# Fitting a minibinder to an HPr domain

How do you cover a greasy patch and still satisfy the polar groups around it? That is the problem posed by our target, the HPr domain of the multiphosphoryl transfer protein from Rhodobacter capsulatus, where leucine and isoleucine sit beside serine, asparagine and positively charged side chains.

Here is the target: AQGIDVVVTGAHGLHARPATTLVDLAKGFAAEIRIRNGAKVANGKSLISLLNLGAAQGAALRISAEGADATAALAAIAAAFEAGLEDEE

And here is our 89-residue starting binder: SNSSLSAKEVEEIIYRTTDQIAKRLPEIQKYFEEMKSGKAGAASAKSQTFPFYDGFTVTVNAKFKSWEDVKANIDKKFDEFKKKLRAQQ

This is the structural model for those sequences.
């Protein structure tokens, strides 16, 4: 499976707004998407799973994707993290 | 209540509900685990409903095989709730 490393930059971590943005983005791809925060792994298309990650500001996350559009999914997710996941700081 | 919701009001409800889900996930998980272990009393042997702001609810019962299945159900129900709210715009 392909993967990238990203960092959570918003002051309040991966809270409701950025988590919703990430889920909505991930659901646009057929690939399975996994997000790892240390020992915790979340389904990137599950809001509840993402909220359970407890990703604070500065958290280093490993995002992996499997499927026909995995490369596109990871590129889009990387771009979204670079853009701040529409978090209103 | 008795009027159409604006896009801004829909967004506020969604984020408020997401925040409450995040805050109550540990409570719901603990209840489910107690239910599966047989610690729950007769009243909770069938199901428990957790109300949230603005009419979103989650129901948990012992028929769920795992916490992952409960989380998947919450995700499904919240997607339905968001779709219903957005249909009111």
């Amino acid at each position: 499976a392909q993967g990238i490393d990203v960092v959570v930059t918003g002051a309040h971590g991966l809270h409701a707004r950025p988590a919703t943005t990430l889920v909505d983005l991930a659901k646009g791809f057929a690939a399975e998407i996994r997000i790892r925060n240390g020992a915790k792994v979340a389904n990137g298309k599950s809001l509840i799973s993402l909220l359970n990650l407890g990703a604070a500001q500065g958290a280093a996350l490993r995002i992996s994707a499997e499927g026909a559009d995995a490369t596109a999914a990871l590129a889009a997710i990387a771009a979204a993290f670079e853009a701040g996941l529409e978090d209103e700081e | 209540s008795n009027s159409s919701l604006s896009a801004k009001e829909v967004e506020e409800i969604i984020y408020r509900t997401t925040d409450q889900i995040a805050k109550r996930l540990p409570e719901i998980q603990k209840y489910f685990e107690e239910m599966k272990s047989g610690k729950a009393g007769a009243a909770s042997a069938k199901s428990q409903t957790f109300p949230f702001y603005d009419g979103f609810t989650v129901t948990v019962n012992a028929k769920f095989k795992s916490w992952e299945d409960v989380k998947a159900n919450i995700d499904k129900k919240f997607d339905e709730f968001k779709k219903k709210l957005r249909a009111q715009q």

The binder's helix 1 lies against target A16, R17, T20, L47, I48 and L51, while its helix 3 meets target K27, S46, L47 and I48. Every structure and every shift in binding we discuss is computed, with nothing measured.

Each variant is compared with its parent, the best design so far. Changes are always in the binder, and I will flag the residues that belong to the target.

## Y15->Q/D75->R

Y15, on helix 1, rests against target R17 and T20. D75, on helix 3, hydrogen-bonds to target S46 and the backbone of L47 and I48.

In the prediction, this variant roughly matches the parent, which stays. Neither new residue can be placed reliably, so the contacts cannot explain the tie.

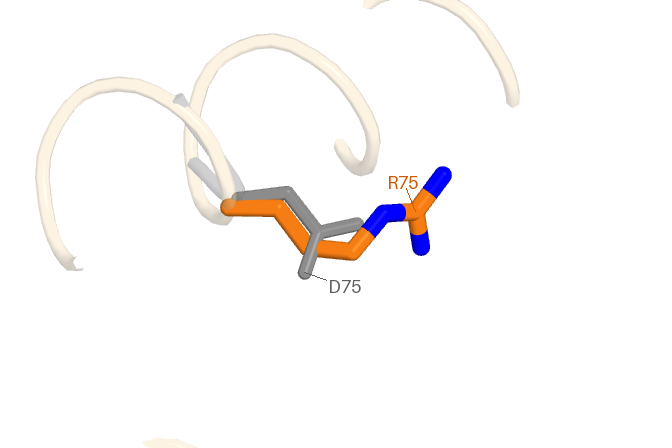
D75->R, with the old binder overlaid on the new pose and no target residue near enough to draw; close-ups show old side chains in gray, new ones in orange and target residues in blue. Only one of the repeated predictions is pictured each time, with dashes for its possible hydrogen bonds; the text follows the consensus of the predictions, so the two can differ.

## T18->Q/D19->I

Along helix 1, T18 contacts target A16 and L47, while D19 grazes A16.

The model suggests lower affinity than before, and offers no dependable pose. Perhaps glutamine's long, polar side chain suits that nonpolar spot poorly, but losing the aspartate could matter too.

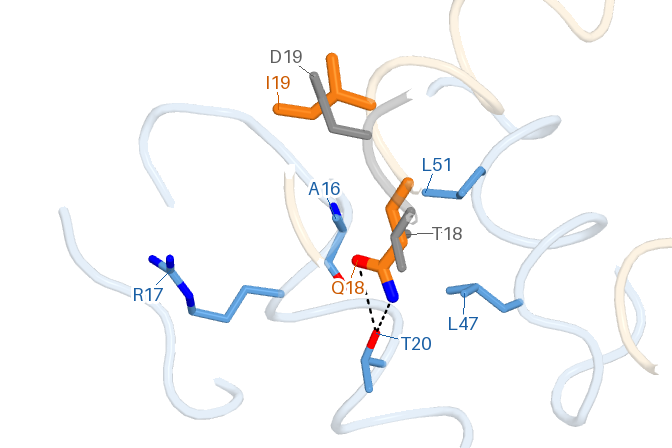
T18->Q/D19->I with target A16, R17, T20, L47 and L51.

## I21->L/Q29->E/Y31->F

All three sit on helix 1. I21 brushes target I48, and the others make no lasting contact.

The computed call is no real difference, so we keep the parent. L21 stays just as peripheral. Elsewhere, Y15 reaches target A16, L25 reaches target L51, and W67 hydrogen-bonds to target N52, so extra contacts need not mean a better design.

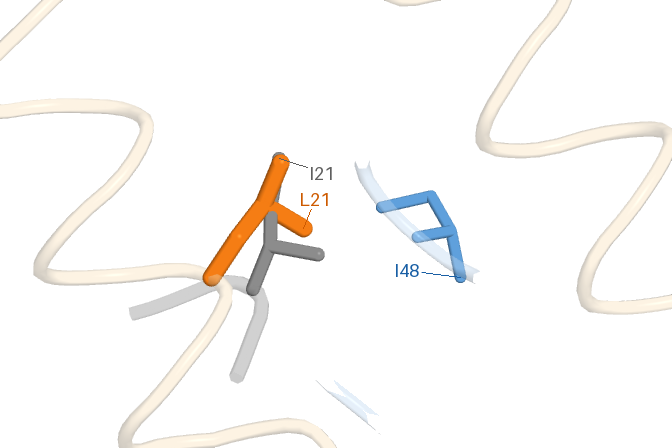
I21->L beside target I48.

## L25->F/D79->W

L25, on helix 1, leans on target I48. D79, on helix 3, forms a salt bridge with target K27.

These changes seem to hurt predicted binding, and the pose is uncertain. Tryptophan cannot keep the salt bridge, and phenylalanine may crowd the target's surface. Either could be responsible.

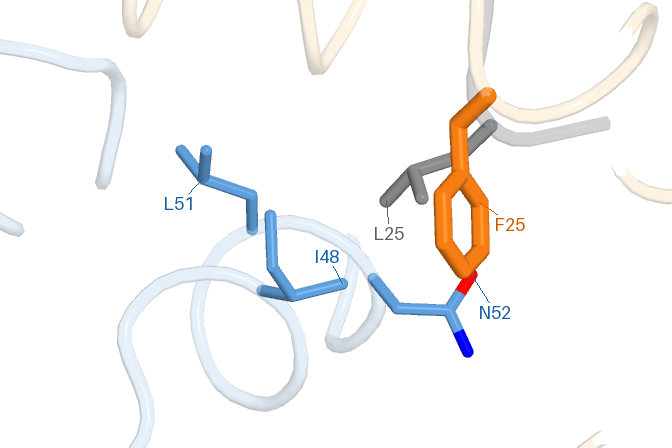
L25->F with target I48, L51 and N52.

## T18->E/I21->F/D75->V

Recall that T18 touches target A16 and L47, I21 skims target I48, and D75 hydrogen-bonds to the target's S46–I48 stretch.

This variant is expected to bind less tightly. We have no trustworthy geometry, but a charge beside nonpolar residues could be costly, as could a valine that cannot make aspartate's hydrogen bonds.

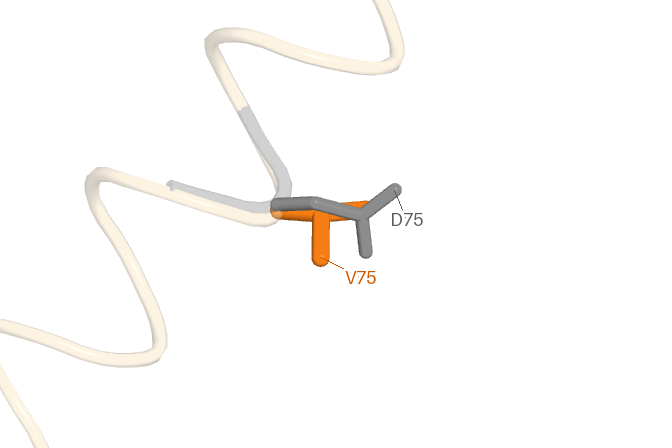
D75->V, with the old binder overlaid on the new pose and no target residue within drawing range.

## T18->I/D54->N

T18 still sits against target A16 and L47. D54 lies in a binder loop, with no steady partner on the target.

The variant is predicted to outperform the parent by a wide margin, and it becomes our new parent. I18 keeps both contacts and adds target L51, while N54 stays out of the interface. Y15 gains target A16, L25 gains target L51, and D19 hydrogen-bonds to the target's A16 backbone, although D79 loses its salt bridge.

Why the gain? Isoleucine is branched like threonine, but offers more hydrocarbon and no hydroxyl, which plausibly suits these leucines. Still, the two changes arrive together, so we cannot assign the credit.

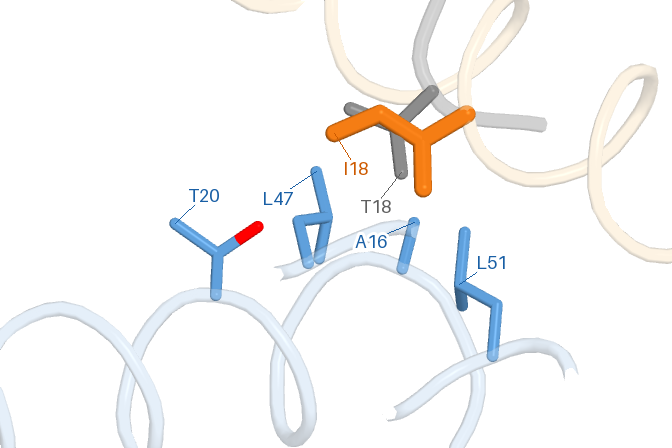
T18->I with target A16, T20, L47 and L51.

## I18->T/K71->L/I74->L

I18 now spans target A16, L47 and L51. On helix 3, K71 lies along target I48 and N52, and I74 meets I48.

Modelled affinity comes out lower than before. Both leucines keep their predecessors' partners, but T18 falls short of target L51. Y15 also loses target T20, L25 loses target I48, and D19 gives up its backbone hydrogen bond. Helix 1 may be seated less snugly.

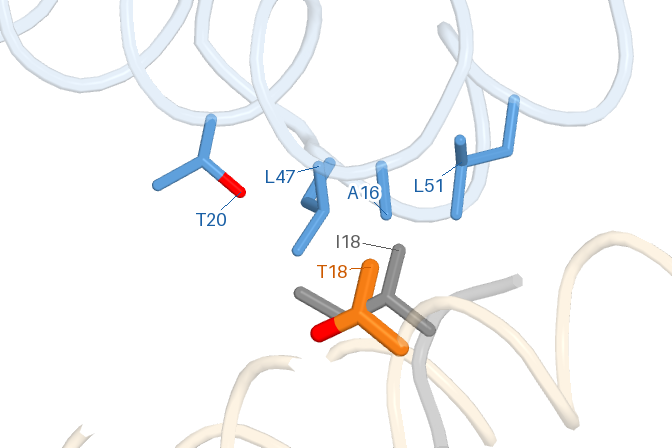
I18->T with target A16, T20, L47 and L51.

## K71->W/I74->L/F78->L

Here everything is on helix 3, where K71 touches target I48 and N52, I74 touches target I48, and F78 covers target L47.

The prediction's verdict is worse. W71 adds target S49 and L74 retains target I48, but L78 only grazes target L47 and I48. I21 and W67 lose contact with target I48 and N52, respectively. The bulky tryptophan may disturb its neighbors, though notice that I74->L also appears in the previous variant.

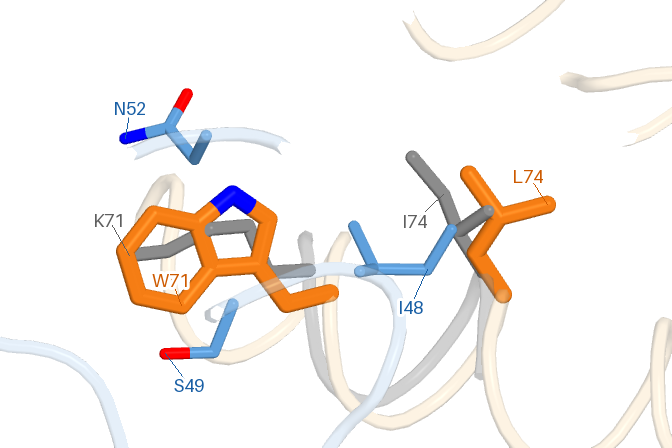
K71->W/I74->L with target I48, S49 and N52.

## K23->A/G41->E/F78->L

K23 on helix 1 and G41 on helix 2 have no stable target contacts. F78 rests on target L47.

This set seems to help computed binding, and we carry all three changes forward. L78 now meets target I48, while I21 loses its contact there. A23 and E41 remain outside the interface. Alanine and glutamate both favor helices, so they may steady the binder's fold, but the contacts alone do not explain the gain.

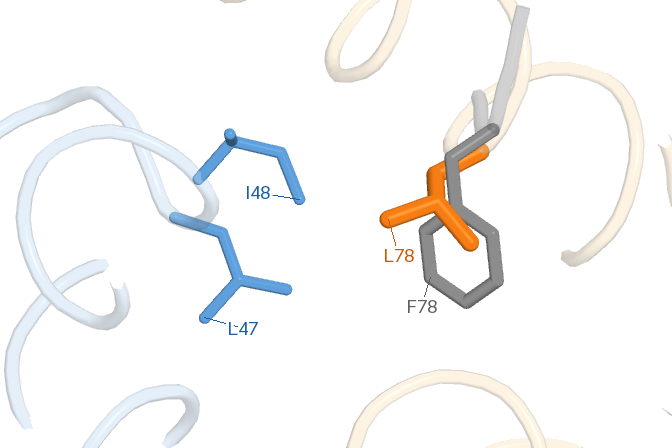
F78->L with target L47 and I48.

## Y31->R/K82->L

Y31, on helix 1, has no regular contact with the target, and K82, on helix 3, just reaches target L47.

The binder is expected to hold about as tightly, so the parent stays. Neither new residue engages the target. E11 gains a salt bridge to target R17, while W67 and K71 lose hydrogen bonds to target N52. Those effects may cancel.

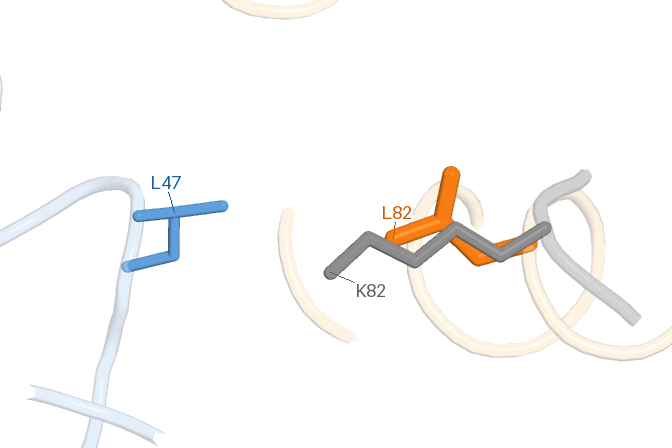
K82->L with target L47.

## Y15->Q/L25->T

These are two broad contacts on helix 1. Y15 covers target A16, R17 and T20, and L25 covers target I48, L51 and N52.

The variant is predicted to underperform the parent badly. No reliable pose emerges. Both replacements are smaller and polar, so a likely cause is lost packing at both ends of the helix's contact surface.

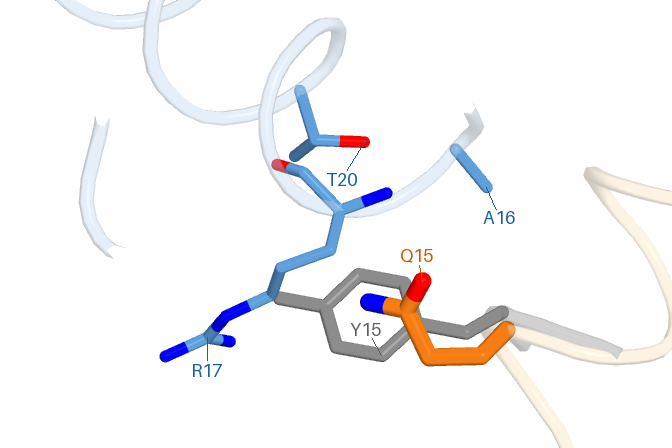
Y15->Q with target A16, R17 and T20.

## I74->M/F81->R

Back on helix 3, I74 sits against target I48, and F81 makes no sustained target contact.

The model puts affinity slightly higher, and this becomes the parent. M74 still touches target I48, and R81 finds no partner. Flexible methionine might fit a little better, or arginine might suit the solvent, but the contacts do not settle it.

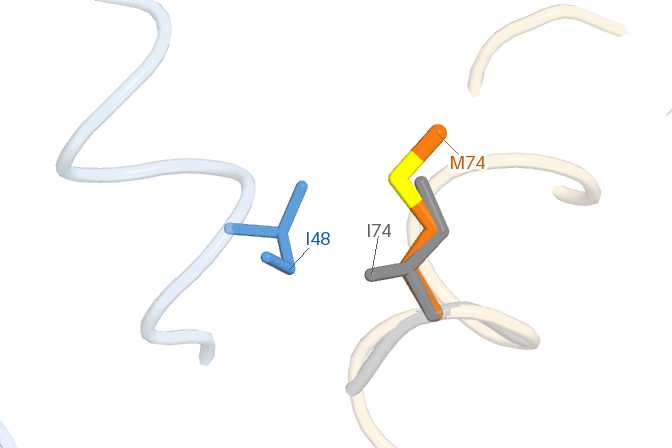
I74->M beside target I48.

## L25->S/D75->T

L25 contacts target I48, L51 and N52. D75 hydrogen-bonds to target S46 and the backbone of L47 and I48.

The computed call is far worse, with neither replacement confidently placed. Serine offers little nonpolar surface. Threonine is uncharged and probably cannot match a carboxylate at the start of a target helix, where backbone NH groups lack partners. Both losses may contribute.

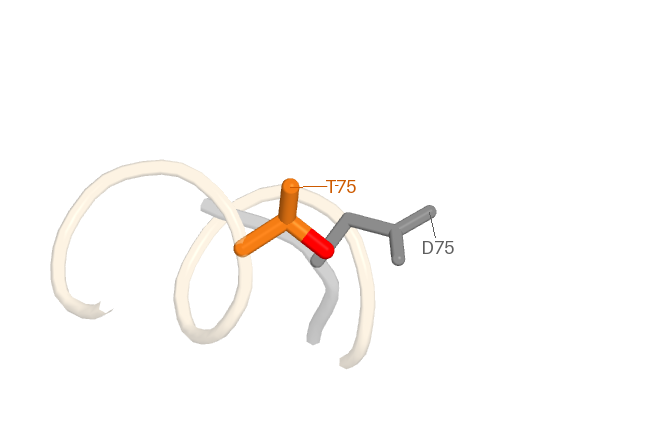
D75->T, with the old binder superimposed on the new pose and no target residue close enough to show.

## A7->S/K71->L

A7, early in helix 1, is outside the interface. K71 runs along target I48 and N52.

This pair seems not to matter for predicted binding, and we leave it behind. L71 keeps the same partners, and I21 regains target I48. That suggests lysine contributes here mainly through its hydrocarbon stem.

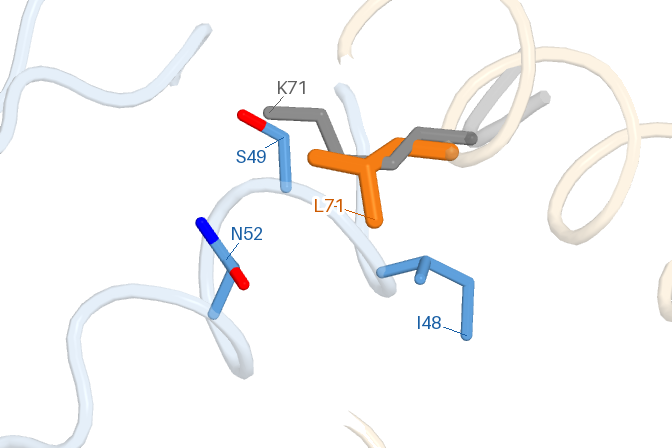
K71->L with target I48, S49 and N52.

## Y15->Q/D19->V/L78->F

Y15 lies across target A16, R17 and T20. D19 touches target A16 and hydrogen-bonds to its backbone. In this parent, L78 only skims target L47 and I48.

We get a binder expected to bind far less tightly. Q15 and V19 make only glancing contacts, and the hydrogen bond is gone. F78 recovers target L47 and I21 meets target I48, but K82 comes close to the like charge of target K27. The loosened grip around target A16 is a plausible main cause.

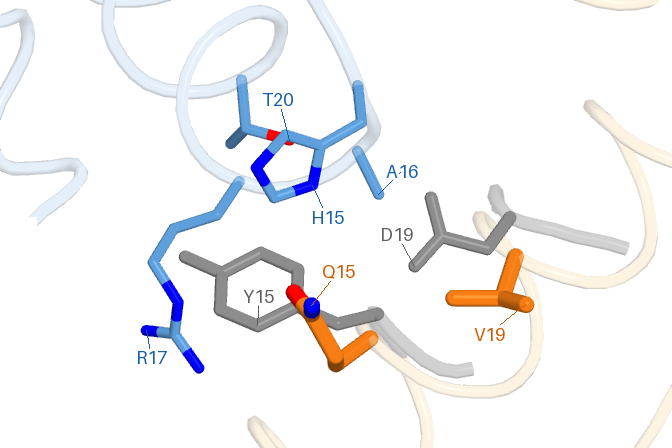
Y15->Q/D19->V with target H15, A16, R17 and T20.

## R24->K/K71->L

R24, on helix 1, has no consistent target partner, while K71 meets target I48 and N52.

The variant about equals the parent in the prediction, and is not kept. K24 stays uninvolved, L71 holds both partners and adds target S49, and I21 touches target I48. Again, the charge at position 71 looks dispensable.

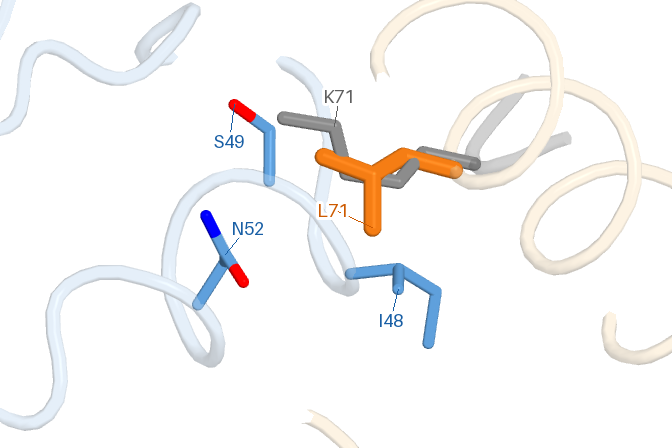
K71->L alongside target I48, S49 and N52.

## Y15->K/I21->V/M74->W

Y15 covers target A16, R17 and T20. Target I48 receives a light touch from I21 and a firmer one from M74.

The model suggests much lower affinity. V21 and W74 preserve those contacts with target I48, but K15 merely brushes target A16. I18 loses target L51, and D19 lets go of target A16 altogether. Lysine lacks tyrosine's broad ring and may be repelled by target R17, though tryptophan's bulk could also shift the binder.

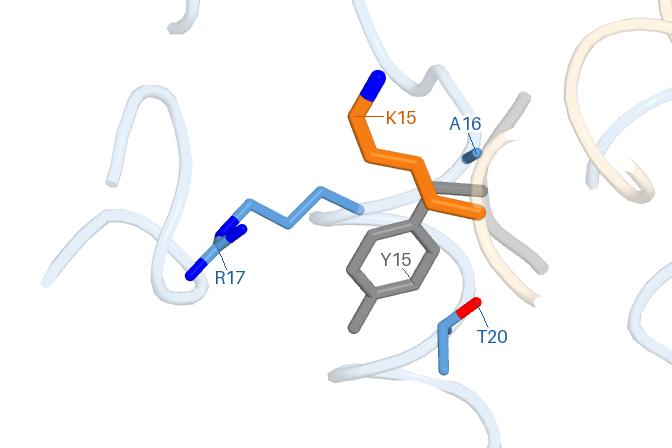
Y15->K with target A16, R17 and T20.

## I18->T/K71->L/R81->F

I18 contacts target A16, L47 and L51, and K71 contacts target I48 and N52. R81 is off the interface.

The predicted verdict is no clear difference, so the parent stands. T18 loses target L51, L71 keeps its partners, and F81 has none. Meanwhile, I21 and L78 both settle against target I48, which may compensate. The value of isoleucine at position 18 apparently depends on its surroundings.

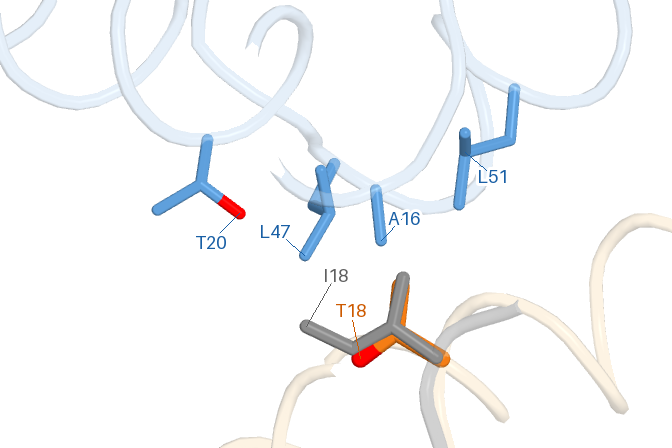
I18->T alongside target A16, T20, L47 and L51.

## T18->I/K23->A/G41->E/D54->N/I74->M/F78->L/F81->R

These accumulated changes give the best design overall: SNSSLSAKEVEEIIYRTIDQIAARLPEIQKYFEEMKSGKAEAASAKSQTFPFYNGFTVTVNAKFKSWEDVKANMDKKLDERKKKLRAQQ

It is predicted to bind far better than the start. Its interface is confidently modelled, and once again includes the salt bridge from D79 to target K27.

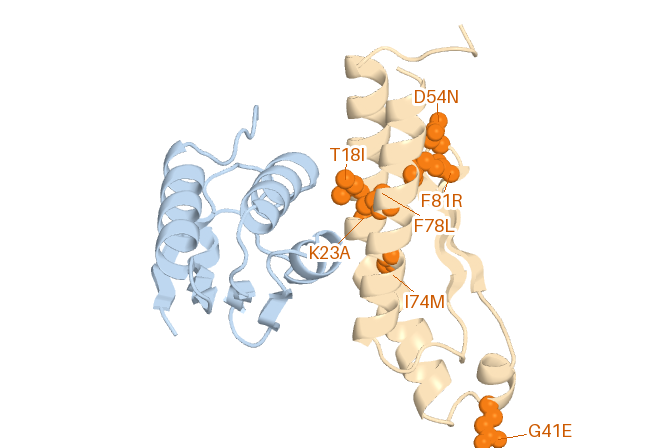
The whole final complex, with the target pale blue, the binder pale orange and side chains that differ from the start as orange spheres.

## What does this target want?

The predictions favor nonpolar side chains over target L47, I48 and L51, supplied by binder I18, A22, L25 and M74. Isoleucine at 18 accompanies the largest gain, although threonine is tolerated in one combination. Position 71 accepts lysine or leucine.

Around that core, they favor tyrosine at binder position 15, across target A16, R17 and T20. They also favor three aspartates: D19 for the target's A16 backbone, D75 for target S46 and the adjoining backbone, and D79 for target K27.

What should you avoid? Variants fare worse in the predictions when they put glutamine or glutamate at binder position 18, a nonpolar residue at 19, a small polar residue or phenylalanine at 25, leucine at 74, or tryptophan at 71, 74 or 79. Replacing Y15 or D75 is also disfavored, apart from one early tie with an uncertain pose. Every variant combines changes, so these preferences remain inferences. Together, they favor covering the greasy patch with moderately sized side chains while keeping the tyrosine and the aspartates at its rim.